Minibinder design against a Sarcocystidae transmembrane protein

The target is a transmembrane protein from Sarcocystidae, possibly just one domain of it.

Target sequence: MEANSSSSSLPSVQKFFSDIRTACREAVAVNQVLQMLVDEMNSGGELMTMDQLKAAADYGKDIRPQVAGLATGTAAALAIKATGAFKNSPVWKPAAVVLPAWFAGFALFRLYSNFNFVRISMRDGDSKLARQLRAAYKKAAPPGSTTLENS

Starting binder: SEELRERYREKHEELLAAADELARHHHHHHYHHAKFQILMKVAEAIDQDEEGFEEFMEELEEKAKAAKDGDGAKLYERLIEAIRELRAVERA

Predicted starting complex, target first:
Amino acid sequence: MEANSSSSSLPSVQKFFSDIRTACREAVAVNQVLQMLVDEMNSGGELMTMDQLKAAADYGKDIRPQVAGLATGTAAALAIKATGAFKNSPVWKPAAVVLPAWFAGFALFRLYSNFNFVRISMRDGDSKLARQLRAAYKKAAPPGSTTLENS
Amino acid sequence: SEELRERYREKHEELLAAADELARHHHHHHYHHAKFQILMKVAEAIDQDEEGFEEFMEELEEKAKAAKDGDGAKLYERLIEAIRELRAVERA
């Protein structure tokens, strides 16, 4: 294998972990803004624009996380059956593989759905709520968070 | 276009008032949830094509007719008028 001790290799590794850290902090920021949206929805939604209300309707109807979880869970179950793994085992052993697989598919698409709702809700420029959401995101997100995701 | 924005804001405020009155009339203990559901359904309906919008409006008219007291019926009629006015401004 190529040596990873060269100075050019170190910047690549540092960038990789920096990108992961940035993505995690961005996900936390998105979740904080989502909580502000949920709080406004629980208060009646008076501050939401019609575009933000439509986005909330789309968010509530988004079944892609459920479909993805079913797909990944089913794929894991079929792979277990096809390989013969856990035959003659108690049912909890294959379940310990299938359930995390389901959760991974579900969680990935839930995060995507959350991100889209937050993104659409922040872009409505004349809304007082949108300004509050953008301010909260800017405060919580890492410096230099991508403007491409916020356009 | 600035007069159109101001007219939109005016009709939006009228919609908020109509939804508020309707939610208070029927849902004292679940007022906030009822208000949000009304507003969300209206936002969806306004965005639909003419057939979908009129189907939603017919549903509201049926609820106005089903109202047992005259105050309830008037509140649904107020909501119906506010929705039509806002949609007309939005599409102008």

All structures and outcomes here come from computational prediction, and none has been measured.

Round 1 makes the binder replacements E13D, K35M and M40A. E13 has no steady target contact, K35 lies against target G44 and forms a salt bridge with target E46, and M40 rests on target A57. Judged against the starting design, the trio confers greatly diminished predicted binding. The model cannot place the variant confidently, so no single replacement can be blamed, and the start remains the working design.

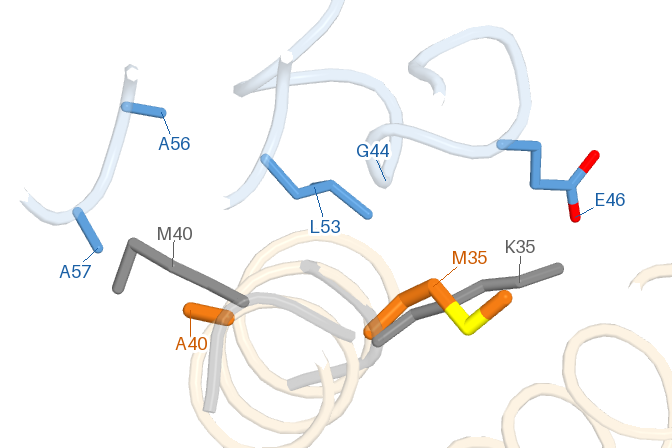
Binder M40A and K35M laid onto the earlier pose near target G44, E46, L53, A56 and A57, with old side chains gray, new ones orange and target residues blue. Dashes in these pictures mark polar contacts in a single prediction; the text follows the consensus of the predictions, so the two can differ.

Round 2 takes K35M alone, changing the lysine that pairs with target E46. The prediction reads as a loss in affinity, and the replacement is dropped. Methionine still touches target G44 and E46 but cannot form the salt bridge, which suggests that this acidic spot benefits from a positive partner.

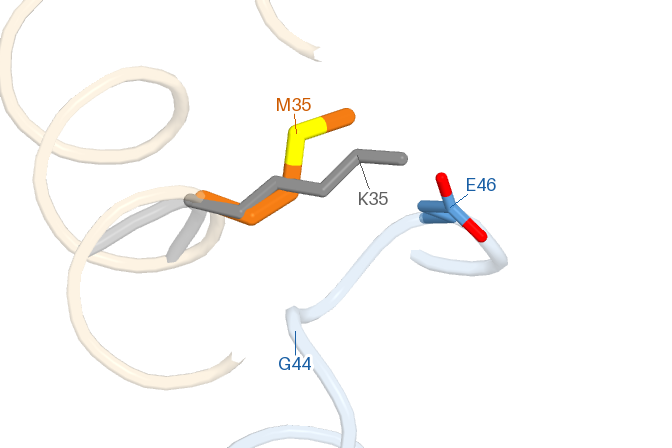
Binder K35M beside target G44 and E46.

Round 3 tries I46M in the binder's second helix, where isoleucine only grazes target M50. Under this variant, the modelled interaction is essentially unaffected. The longer, flexible methionine does settle against M50, but the added contact seems to be worth little, and I46 stays.

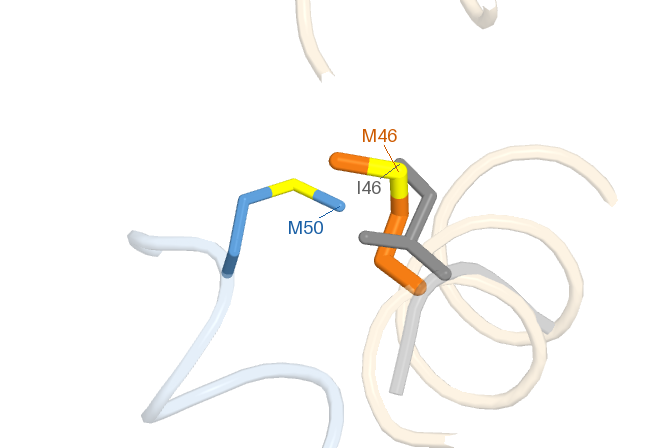
Binder I46M beside target M50.

Round 4 combines L16Y, F36I and M40V. Binder L16 brushes target E46, F36 nestles among target M41, G44, M48 and L53, and M40 sits on target A57. The binder bearing these replacements underperforms the working design in the prediction and is set aside. Y16 reaches target E46, M50 and L53 and hydrogen-bonds to the M48 backbone, while V40 keeps the A57 contact. However, I36 loses target M48 and L53, along with the backbone hydrogen bond to G44. Underfilling that hydrophobic patch may outweigh what the tyrosine adds, though the replacements are not tested separately.

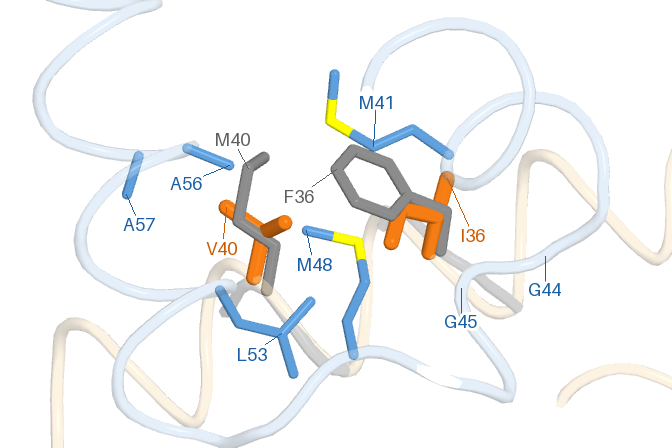
Binder F36I and M40V with target M41, G44, G45, M48, L53, A56 and A57.

Round 5 makes V42F, at a second-helix position that only just reaches target M50. Compared with the working design, it confers much weaker predicted binding and is discarded. No reliable pose emerges. An aromatic ring may be too large for the valine's space, crowding either the interface or the binder's own helices.

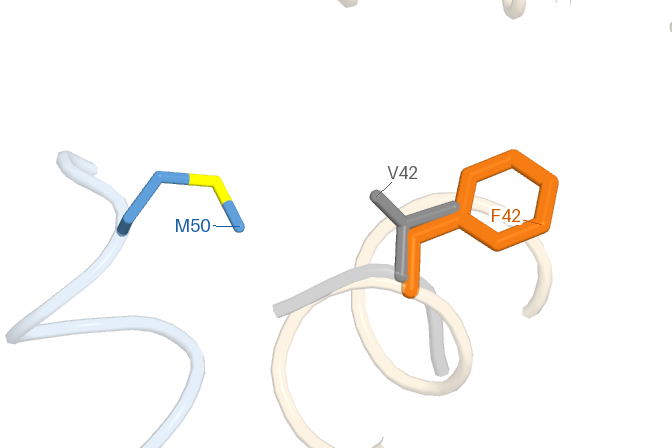
Binder V42F near target M50.

Round 6 introduces A34H, A43V and E44Y. Binder A34 makes no lasting target contact, A43 fits against target M50 and L53, and E44 touches target A57 and forms a salt bridge with target K61. The computed verdict is a large loss in affinity, so none is kept. The variant has no dependable docked position. Extra bulk at the alanine's close fit and removal of the charge pair are both plausible causes.

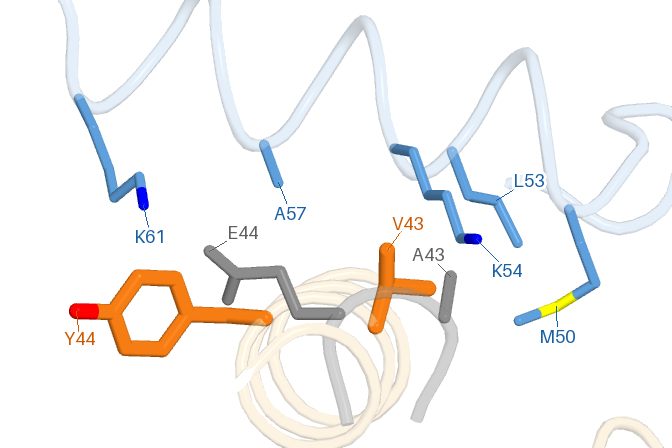
Binder A43V and E44Y with target M50, L53, K54, A57 and K61.

Round 7 brings together K35R, F36Y and L39Y. Binder K35 pairs with target E46, F36 occupies the patch around target M41 and M48, and L39 leans on target L53. With this variant, interaction is predicted to be strongly disfavoured, and the working design stands. The model again settles on no pose. Arginine preserves the charge, so suspicion falls more on the tyrosines, which bring bulk and polar hydroxyls to a greasy surface, but this is unproven.

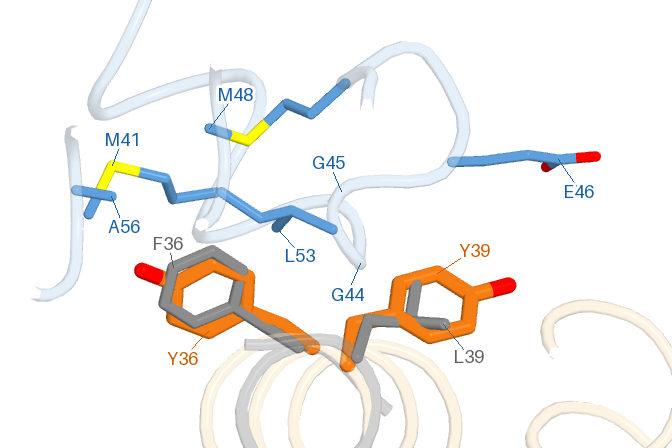
Binder F36Y and L39Y with target M41, G44, G45, E46, M48, L53 and A56.

Round 8 makes D20R in the binder's first helix, where the aspartate sits close to the similarly charged target E46. The binder bearing D20R is predicted to outperform the working design. Arginine lies against E46 and forms a salt bridge with it, so the gain likely comes from turning a repulsion into an attraction. D20R is carried forward.

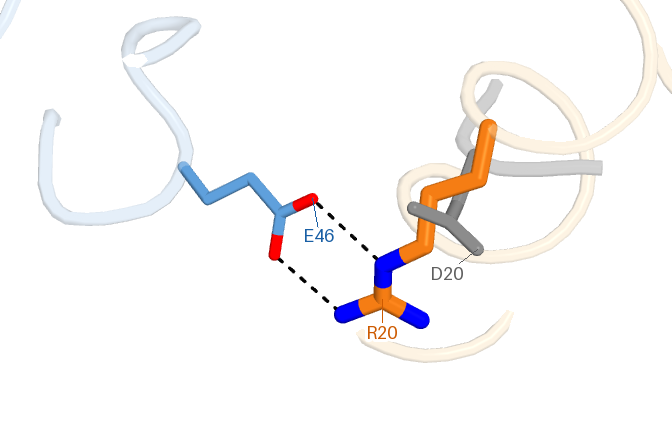
Binder D20R beside target E46.

Round 9 combines R7L, A17E and I46M. Binder R7 and A17 have no consistent target contact, and I46 is at the edge of target M50. Judged against the working design, the set confers no real change in predicted binding and is not adopted. None of the new residues holds a steady contact, and binder L86 loses its touch on M50. As in round 3, methionine at binder position 46 offers no evident advantage.

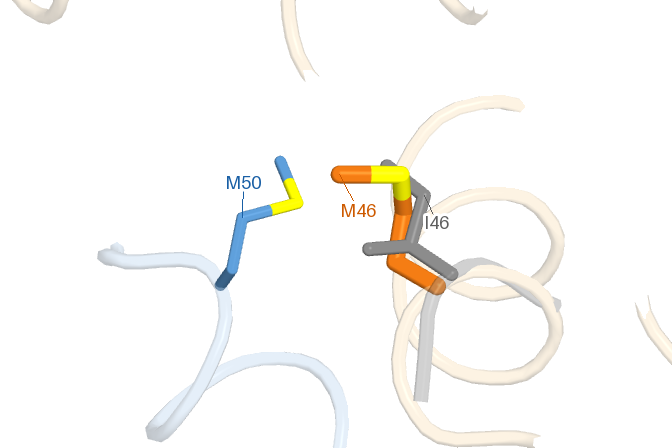
Binder I46M near target M50.

Round 10 makes L16V, K35M and E90R. Binder L16 now rests on target E46, K35 contacts target G44 and bridges to E46, and E90, in the fourth helix, has no steady partner. The prediction points to a gain in affinity, and all three enter the working design. R90 forms a new salt bridge with target D51, V16 stays against E46, and M35 touches G44 and E46. Elsewhere, binder H12 gains a hydrogen bond to the target M48 backbone and a contact with T49, while binder H32 trades its hydrogen bond to target S43 for contact with G44.

The new charge pair is an appealing explanation, although no variant isolates it. K35M was unfavourable alone in round 2. It may be tolerated here because R20 now gives target E46 a positive partner, or its cost may simply be covered by the other replacements.

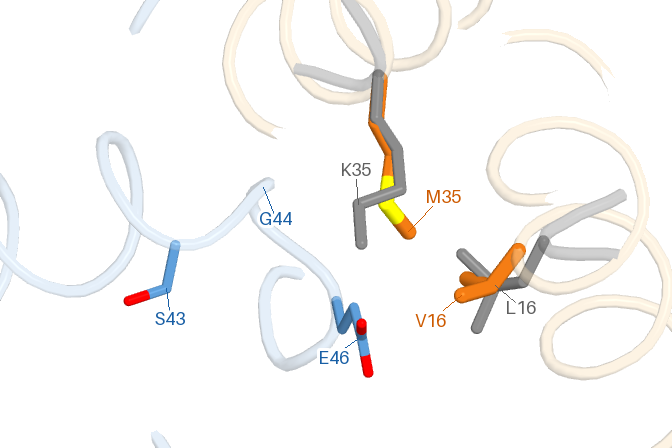
Binder K35M and L16V with target S43, G44 and E46.

Round 11 alters the first helix with H12Q, L15I and R20N. Binder H12 hydrogen-bonds to the target M48 backbone and touches T49, L15 lies on target M50, and R20 pairs with target E46. Under this variant, the modelled interaction is disfavoured, and it goes no further. Q12 and I15 only skim the target, N20 loses the salt bridge, and binder I46 slips off M50. Looser packing and an E46 left without its positive partner could both contribute.

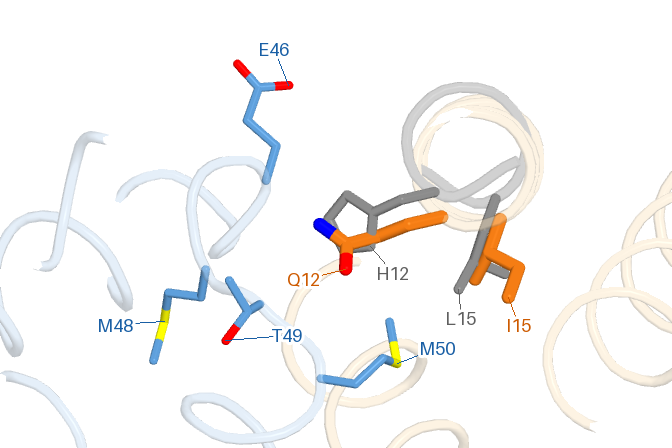
Binder H12Q and L15I with target E46, M48, T49 and M50.

Round 12 tests H12Q by itself, at the histidine that meets target M48 and T49. The binder bearing it performs like the working design in the prediction, and H12 is retained. Glutamine gives up the T49 contact but keeps the hydrogen bond to the M48 backbone, which either polar side chain can apparently supply. The loss in round 11 therefore probably involves L15I, R20N or both.

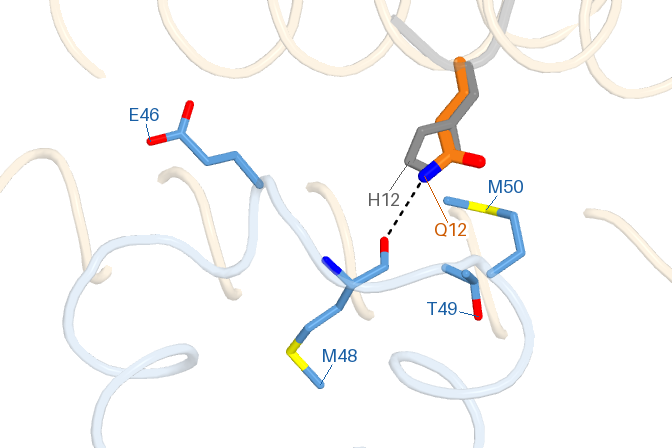
Binder H12Q with target E46, M48, T49 and M50.

Round 13 makes Y8F, L86I and R90F. Binder Y8 lightly touches target M50, L86 sits against it, and R90 bridges to target D51. Relative to the working design, these confer sharply diminished predicted binding and are rejected. There is no trustworthy pose to inspect. Phenylalanine cannot pair with D51, which fits a role for that salt bridge, but the changes beside M50 may matter too.

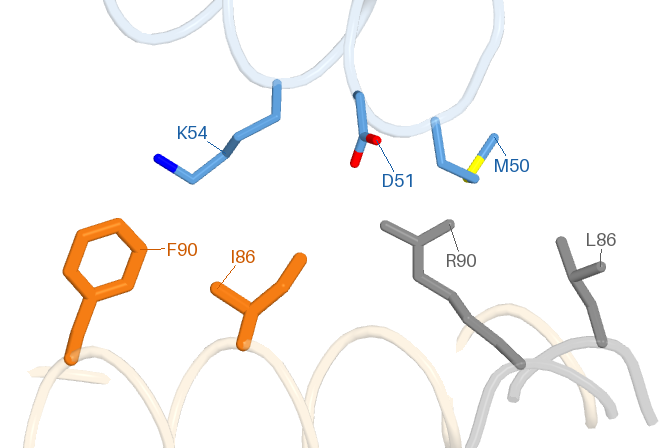
Binder R90F and L86I laid onto the earlier pose near target M50, D51 and K54.

Round 14 tries L15F, at the binder leucine resting on target M50. The model indicates a loss in affinity, so L15 stays. Phenylalanine still contacts M50, but binder H12 loses its hold on target M48 and T49. Other contacts appear, including hydrogen bonds from binder Y31 to target E46 and from binder H32 to the target S43 backbone. The larger ring seems to nudge the binder into a less favourable seating.

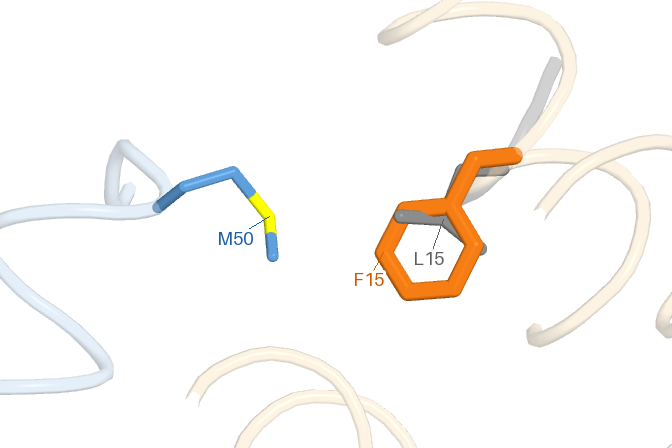
Binder L15F beside target M50.

Round 15 makes H32Q, where the binder histidine lies against target S43 and G44. With glutamine there, interaction is expected to be about unaffected, and the working design is unchanged. Q32 keeps only the S43 contact, suggesting that the touch on G44 contributes little.

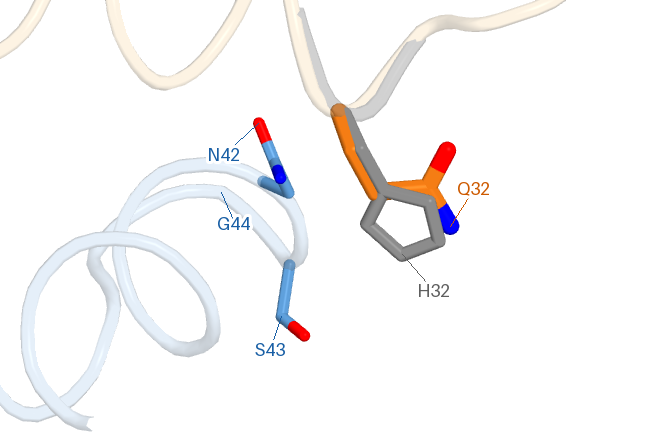
Binder H32Q with target N42, S43 and G44.

Round 16 combines F36R, A43L and E44D. Binder F36 sits among target M41, G44, M48 and L53, A43 is close against target M50, L53 and K54, and E44 meets target A57 and K61. The binder bearing this set falls far below the working design in the prediction and is not kept. The model finds no convincing placement. A charge in the hydrophobic patch, a larger residue at the alanine and a shorter reach toward K61 could each be responsible.

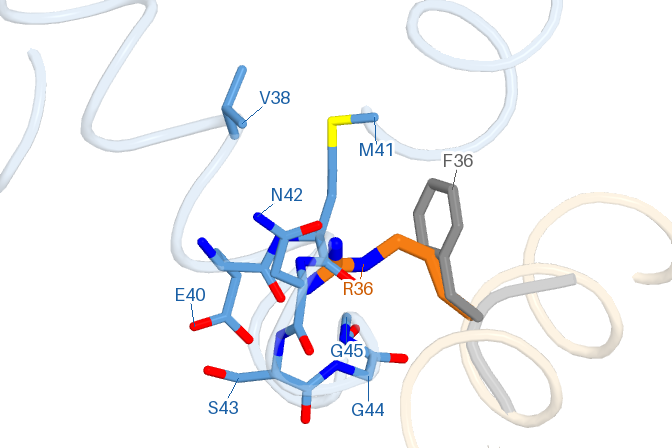
Binder F36R laid onto the earlier pose near target V38, E40, M41, N42, S43, G44 and G45.

The best design overall is the one from round 10, carrying L16V, D20R, K35M and E90R. It has a confidently modelled interface and is predicted to bind far better than the start.

Final binder: SEELRERYREKHEELVAAARELARHHHHHHYHHAMFQILMKVAEAIDQDEEGFEEFMEELEEKAKAAKDGDGAKLYERLIEAIRELRAVRRA

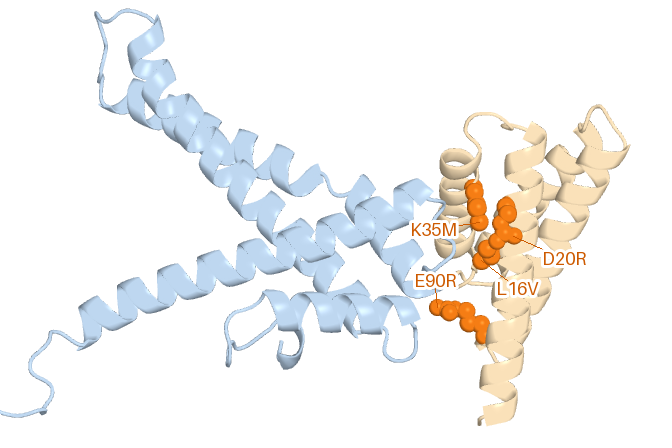
The whole final complex, with the target pale blue, the binder pale orange and side chains that differ from the start as orange spheres.

For this target, the predictions favour a closely fitted hydrophobic centre with complementary charges around it. Binder F36 covers target M41, M48 and L53, supported by L39 on L53 and M40 on A56 and A57. Binder L15, A43, I46 and L86 surround target M50. Leucine is preferred to phenylalanine at binder position 15, and position 43 is probably best kept small, though it was only changed alongside other residues.

At the rim, the predictions favour arginine at binder position 20 for target E46, and the best design also pairs R90 with target D51 and E44 with target K61. Histidine and glutamine serve about equally at binder positions 12 and 32. The things to avoid are an acidic residue near target E46, leaving E46 without a positive partner, and aromatic bulk at binder positions 15 or 42. Every variant that replaced F36 also fared worse, always in combination, so keeping that phenylalanine is the safer choice.